The target is a DUF1878 domain-containing protein from Bacillales.

Target sequence: MDLIKEVTLLRYQFRLMQSMIQSDEFPFYRFVIDYEFEEEQVNALRKILIAFHDRLTREEVSIFAQNDHLFSKFKLPLDMLYSPQKPNLDEFKLYITKIFYQEFELKYLLLSLKKQCIFVNVCDYLLEQLQISNKV

Starting nanobody (both chains are numbered sequentially): QWQLVESGGGLVQAGGSLRLSCTASGFTFSELDVGWYRQTAGNEREWVAFIFQDGIILYADSVKGRFTISRDNAKNTVYLQMNSLKPEDTAVYYCATYDYGTDGQKGYWGQGTPVTVSS

Predicted structure:
Amino acid sequence: MDLIKEVTLLRYQFRLMQSMIQSDEFPFYRFVIDYEFEEEQVNALRKILIAFHDRLTREEVSIFAQNDHLFSKFKLPLDMLYSPQKPNLDEFKLYITKIFYQEFELKYLLLSLKKQCIFVNVCDYLLEQLQISNKV
Amino acid sequence: QWQLVESGGGLVQAGGSLRLSCTASGFTFSELDVGWYRQTAGNEREWVAFIFQDGIILYADSVKGRFTISRDNAKNTVYLQMNSLKPEDTAVYYCATYDYGTDGQKGYWGQGTPVTVSS
């Protein structure tokens, strides 16, 4: 088995599949692909969005993420994340900085999530704070 | 032996100022993310301000513009300068840090320093 030949074939097949896909339906998955997000980064992002959603809706914050290996890996302060306080944009930016080494505009990440109907209320809340920050 | 010791709490009139200190021992202080939480009777602790080992600083919305966090790595100390104090700032203030070990996150807390802001 020639691993280089196999990987080269898979890359070609993947590029063909990408040209066949109309990506307007899945803008967040396109964002993930374009910026080469790793699965664990996406999973950590999802857990942050769940926690923000719970804090914004004043529901009890889930404890299933306690001692989660992803939060240890990315050094996320759990007492801050699962705090009953309303989240804010600066807190979100901190988590993004700890999870992602890739460079991207936060606005477009949030828009891609919203267009794919992923935690729309959280995305709107954060986008509103971005507009206020940008108006400075 | 790890230890966090808070000091600087007390009674102050609304509009006044206090400076809290948190001294750490038994840690490699320059590698710590350190911050302040506060707790009122019957409520859960809320985070107030945090200073990370890479120099990033966060403030809760309720204290932005009034509180300033800083650190002095030579003295193994984090400070919280609290200005324009309000009665709603009355709480026990805790210094905290975290060990992000492979077995999950472990938190280290001081004993707390009470702050009372009279109207």
């Amino acid at each position: 088995m020639d691993l280089i030949k196999e990987v080269t074939l898979l890359r070609y097949q993947f590029r063909l599949m990408q040209s066949m896909i109309q990506s307007d339906e899945f803008p967040f998955y396109r964002f993930v692909i374009d910026y080469e997000f790793e699965e664990e980064q996406v999973n950590a992002l999802r857990k942050i969005l769940i926690a923000f959603h719970d804090r914004l809706t004043r529901e009890e914050v889930s404890i299933f993420a306690q001692n989660d290996h992803l939060f240890s890996k990315f050094k996320l302060p759990l007492d801050m994340l699962y705090s009953p306080q309303k989240p804010n944009l600066d807190e979100f930016k901190l988590y993004i900085t700890k999870i992602f080494y890739q460079e991207f505009e936060l606005k477009y990440l949030l828009l891609s999530l919203k267009k794919q109907c992923i935690f729309v209320n959280v995305c709107d809340y954060l986008l509103e704070q971005l507009q206020i920050s940008n108006k400075v | 032996q790890w230890q966090l010791v808070e000091s600087g709490g007390g009674l102050v009139q609304a509009g006044g100022s206090l400076r809290l200190s948190c001294t750490a021992s038994g840690f490699t202080f320059s590698e710590l993310d350190v911050g302040w939480y506060r707790q009122t009777a019957g409520n859960e602790r809320e985070w107030v301000a945090f200073i990370f080992q890479d120099g990033i600083i966060l403030y809760a919305d309720s204290v932005k513009g009034r509180f300033t966090i800083s650190r002095d790595n030579a003295k193994n100390t984090v400070y919280l300068q609290m200005n324009s104090l309000k009665p709603e700032d009355t709480a026990v203030y805790y210094c905290a840090t975290y060990d992000y070990g492979t077995d999950g996150q472990k938190g280290y807390w001081g004993q707390g320093t009470p702050v009372t802001v009279s109207s």

All structures, and the effect of every edit on binding, are computed predictions rather than measurements.

The starting nanobody is the first baseline, the running best against which a design is judged. The first design makes the edit D103K in CDR3, where Asp103 has no steady contact with the target. Predicted affinity falls, and the baseline stands. The variant cannot be placed on the target with confidence, so contacts do not explain the loss, although the reversal of charge may matter.

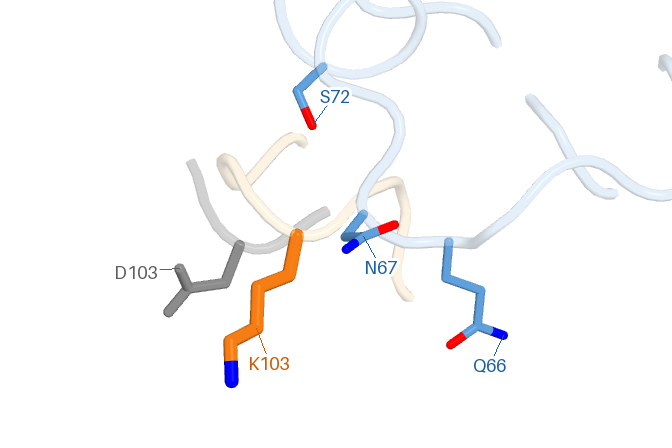
D103K is shown near target Gln66, Asn67 and Ser72, with the old side chain gray, the new one orange and the target's residues blue. These views use one predicted model apiece and draw its polar contacts as dashes; the description keeps to bonds found in a majority of the models.

The next design pairs I56L with L58F in CDR2. Ile56 rests against target Leu94, while Leu58 lies among target Met80, Asp90, Glu91 and Leu94. Predicted affinity falls sharply, and neither edit is kept. No reliable pose emerges. A rigid phenyl ring may crowd the space that leucine fills, but the two effects cannot be separated.

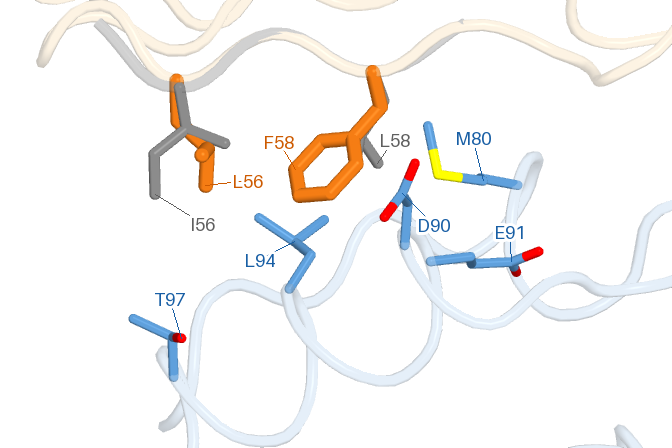
I56L and L58F are laid onto the earlier pose beside target Met80, Asp90, Glu91 and Leu94.

D33L in CDR1 comes together with Y100L in CDR3. Asp33 only grazes target Lys98, and Tyr100 lies against target Lys75. With a steep fall in predicted affinity, the pair is dropped. The binding geometry is uncertain, but both edits put a purely aliphatic group near a lysine, where a carboxylate or a polar ring may be better suited.

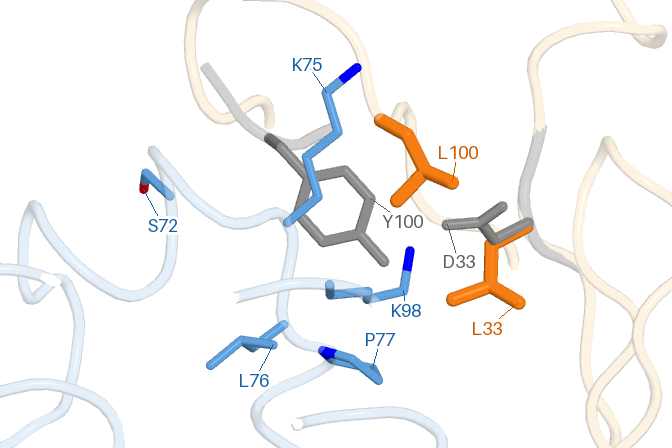
D33L and Y100L are overlaid on the earlier pose with target Lys75, Pro77 and Lys98.

Q105E alters a CDR3 glutamine that hydrogen-bonds to the backbone of target Leu76 and Leu78 and touches Pro77 and Leu78. Predicted affinity falls, so Gln105 stays. Although the new contacts are unresolved, chemistry suggests a reason: glutamate has nearly the shape of glutamine but cannot donate a hydrogen bond to a backbone carbonyl.

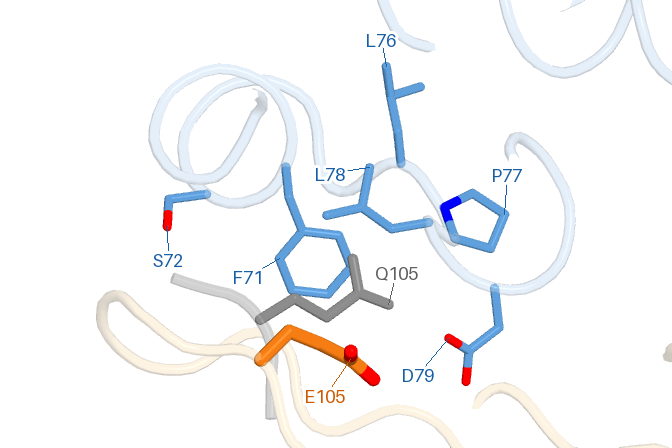
Q105E appears beside target Leu76, Pro77, Leu78 and Asp79.

Q105R replaces the same backbone-binding glutamine with arginine. The fall in predicted affinity is large, and the baseline is unchanged. The complex has no dependable arrangement. Arginine can donate hydrogen bonds, so its length or charge is the likelier problem at a site that seems to suit a neutral amide.

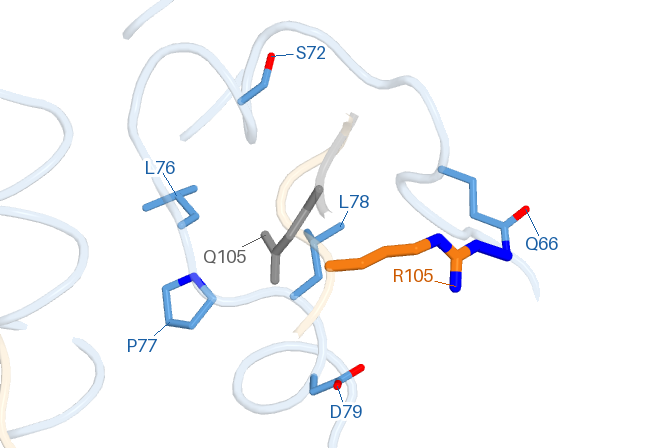
R105 from the edit Q105R is drawn with target Ser72, Leu76, Pro77 and Leu78.

Y100I exchanges the ring lying against target Lys75 for a branched aliphatic side chain. This lowers predicted affinity, and tyrosine is retained. Isoleucine's contacts cannot be assigned, but it probably lacks the broad, flat face that tyrosine offers to a lysine.

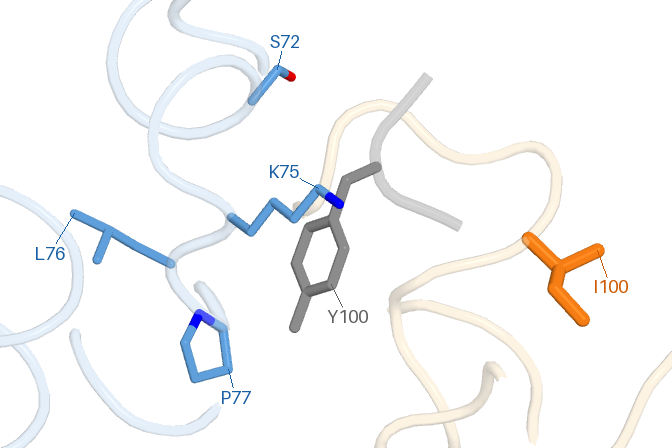
Y100I is superposed on the earlier pose near target Ser72, Lys75, Leu76 and Pro77.

Two CDR3 edits, Y98W and G101E, enter together. Tyr98 contacts target Pro77 and Asp79, and the backbone of Gly101 hydrogen-bonds to target Ser72. Predicted affinity rises, and this design becomes the baseline. Trp98 lies against target Phe71 and Asp79, Glu101 just brushes target Lys75, and binder Gln105 loses its contact with target Pro77. The larger indole may cover more of the surface, though neither edit can be credited alone.

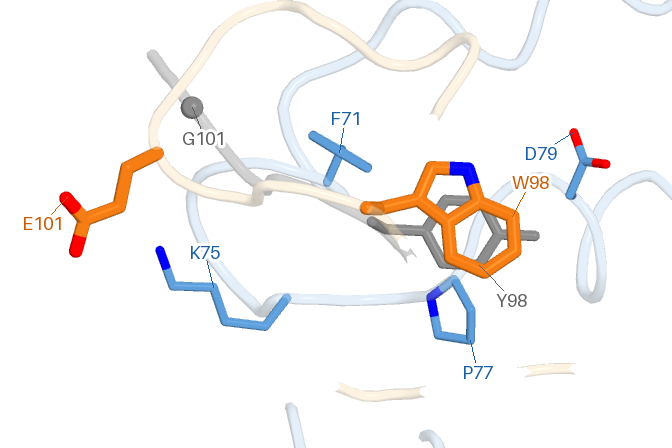
Y98W and G101E are shown with target Phe71, Lys75, Pro77 and Asp79.

On this baseline, D33Y changes only the CDR1 aspartate that lightly touches target Lys98. Predicted affinity drops steeply, and the edit is discarded. No trustworthy pose is obtained. The aspartate may matter more than its slight contact implies, because opposite charges attract without close packing, or because there is little room for a ring.

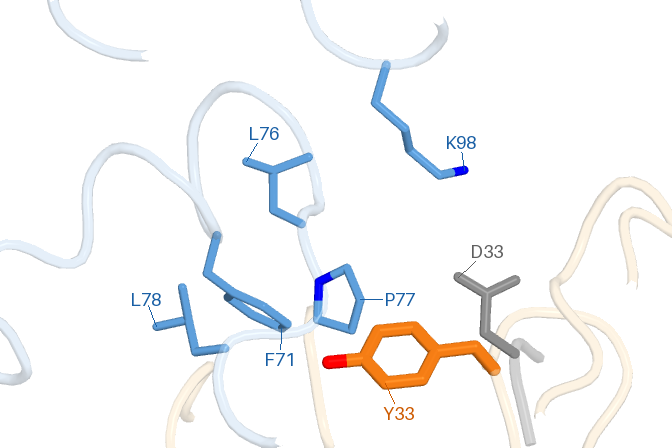
D33Y is drawn among target Phe71, Leu76, Pro77 and Lys98.

D33W puts tryptophan in place of the same aspartate near target Lys98. Again predicted affinity falls a long way, and Asp33 remains. The placement is also uncertain. Every replacement tried here both removes the charge and adds bulk, so either explanation remains possible.

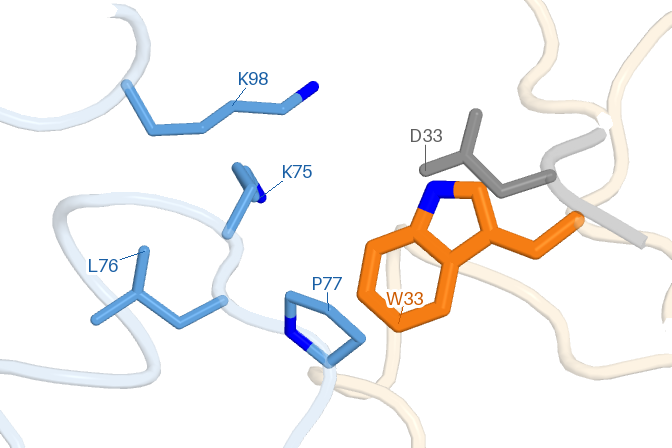
D33W appears with target Lys75, Leu76, Pro77 and Lys98.

Another design combines L58N with the reversion W98Y. In the baseline, Leu58 touches target Met80, Asp90 and Leu94, and Trp98 touches target Phe71 and Asp79. A large fall in predicted affinity follows, and both edits are set aside. The new contacts cannot be read reliably. Polar asparagine is plausibly a poor partner for methionine and leucine, but losing the indole may also contribute.

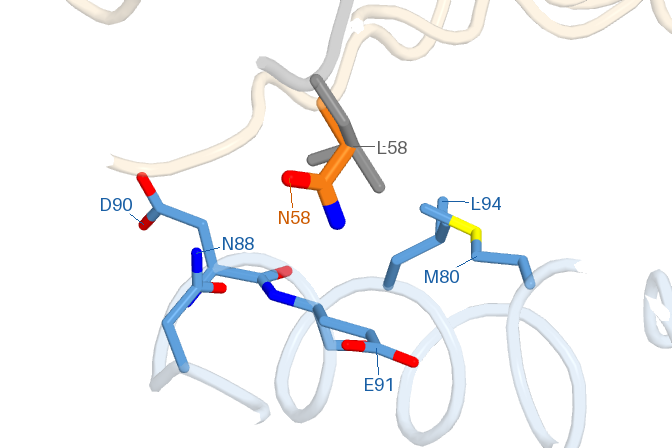
L58N is shown beside target Met80, Asp90, Glu91 and Leu94.

I56S shortens the CDR2 side chain that rests on target Leu94. Predicted affinity rises, and Ser56 joins the baseline. Serine scarcely reaches Leu94, so the contacts do not account for the gain. A small polar residue may simply be more comfortable at a position that could be partly exposed to water.

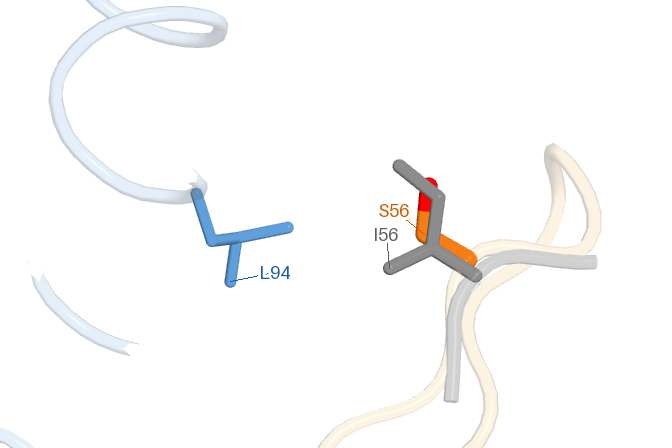
I56S is drawn next to target Leu94.

Y100F removes the hydroxyl from Tyr100, which now lies against target Phe71 and Lys75. The result is a fall in predicted affinity, and tyrosine stays. Phe100 keeps both contacts, leaving no obvious cause. The hydroxyl may contribute through polarity or solvation, although no hydrogen bond from it to the target is seen.

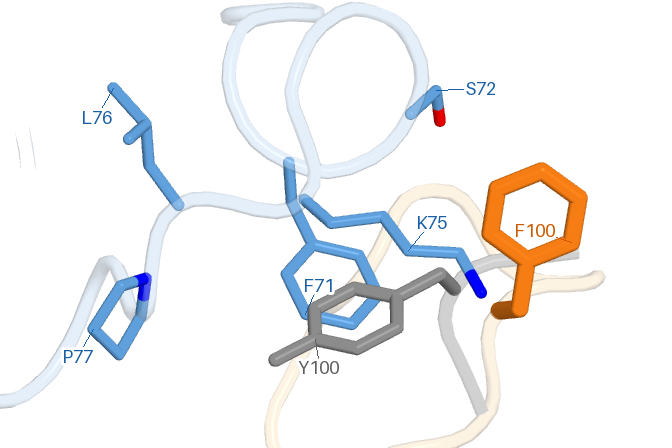
Y100F appears among target Phe71, Ser72, Lys75 and Pro77.

T102P acts on a CDR3 threonine in marginal contact with target Asn67. Predicted affinity rises, and the edit is carried forward. Pro102 only skims target His69 and Ser72, but contacts shift elsewhere. Binder Tyr37 gains hydrogen bonds to the backbone of target Asp79 and Met80, and binder Trp47 meets target Glu91. Target Gln85 loses its contact with binder Glu46 and a hydrogen bond with Trp47, while binder Leu58 leaves target Leu94. Proline restricts the backbone, so it may shape the loop in a way that reseats the nanobody.

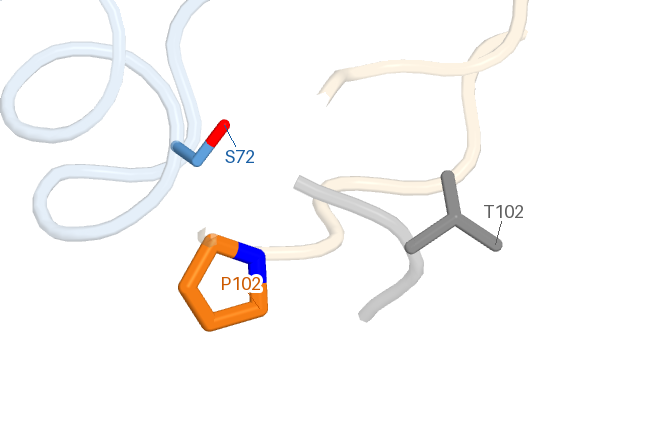
T102P is shown near target Ser72, with the old binder laid onto the new pose.

P102M swaps that proline, with its faint contacts to target His69 and Ser72, for a flexible side chain. Predicted affinity falls sharply, and Pro102 is kept. Met102 grazes Ser72, and the earlier contacts with target Gln85 and Leu94 return. However, binder Trp47 parts from target Glu91, binder Tyr100 parts from Ser72, and the salt bridge from binder Asp54 to target Lys98 breaks. This supports the inference that proline acts through loop shape.

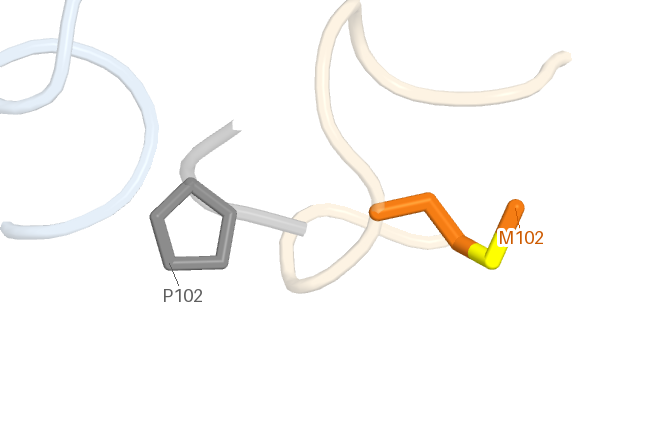
P102M is shown with the old binder laid onto the new pose and no target residue close enough to draw.

Y100P introduces proline where Tyr100 now contacts target Ser72, Lys75, Leu76 and Pro77. The design suffers a large fall in predicted affinity and is not adopted. Pro100 makes only a glancing contact with target Phe71. Binder Tyr37 loses its hydrogen bonds to the target backbone and Trp47 leaves target Glu91, while binder Glu46 and Leu58 regain target Gln85 and Leu94, respectively. Proline here removes a broad packing surface and probably distorts the loop as well.

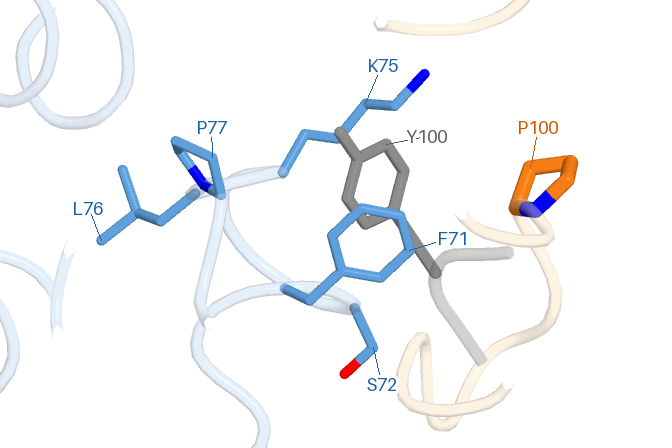
Y100P is drawn with target Phe71, Ser72, Lys75, Leu76 and Pro77.

The best design of the series carries I56S, Y98W, G101E and T102P. Its predicted affinity is far above that of the start, and its interface is modelled with confidence.

Final sequence: QWQLVESGGGLVQAGGSLRLSCTASGFTFSELDVGWYRQTAGNEREWVAFIFQDGSILYADSVKGRFTISRDNAKNTVYLQMNSLKPEDTAVYYCATWDYEPDGQKGYWGQGTPVTVSS

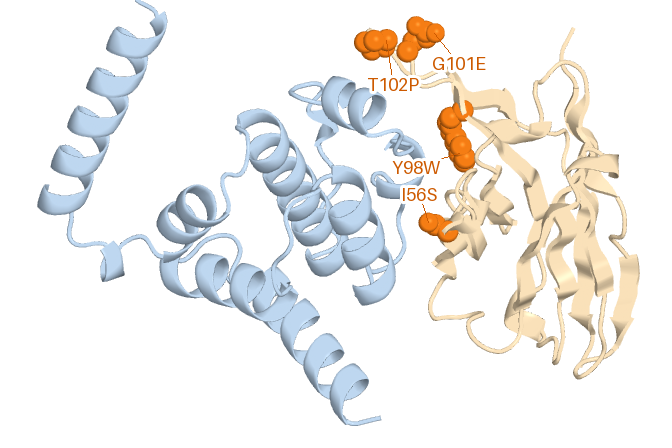
The whole final complex is shown with the target pale blue, the binder pale orange and the side chains that differ from the start as orange spheres.

The predictions favor a binder that covers the target from Lys75 to Met80 with aromatic side chains and hydrogen-bonds to its backbone. In CDR3, this means tyrosine at position 100, neutral glutamine at 105, and Trp98, which in the final model touches target Pro77 and hydrogen-bonds to Asp79, though its benefit is seen only alongside Glu101. Binder Tyr37, Trp47, Phe50 and Phe52 extend this surface, and binder Asp54 and Lys64 form salt bridges with target Lys98 and Asp90, respectively. None of these latter positions is varied, so their importance rests on modelled contacts alone.

Where contact is light, the predictions prefer aspartate at binder position 33, serine over isoleucine at 56, and proline at 102. Leucine is the safer choice at 58, on the evidence of paired edits only. They disfavor bulky uncharged residues at 33, lysine at 103, either charge at 105, methionine at 102, and every tested replacement of Tyr100.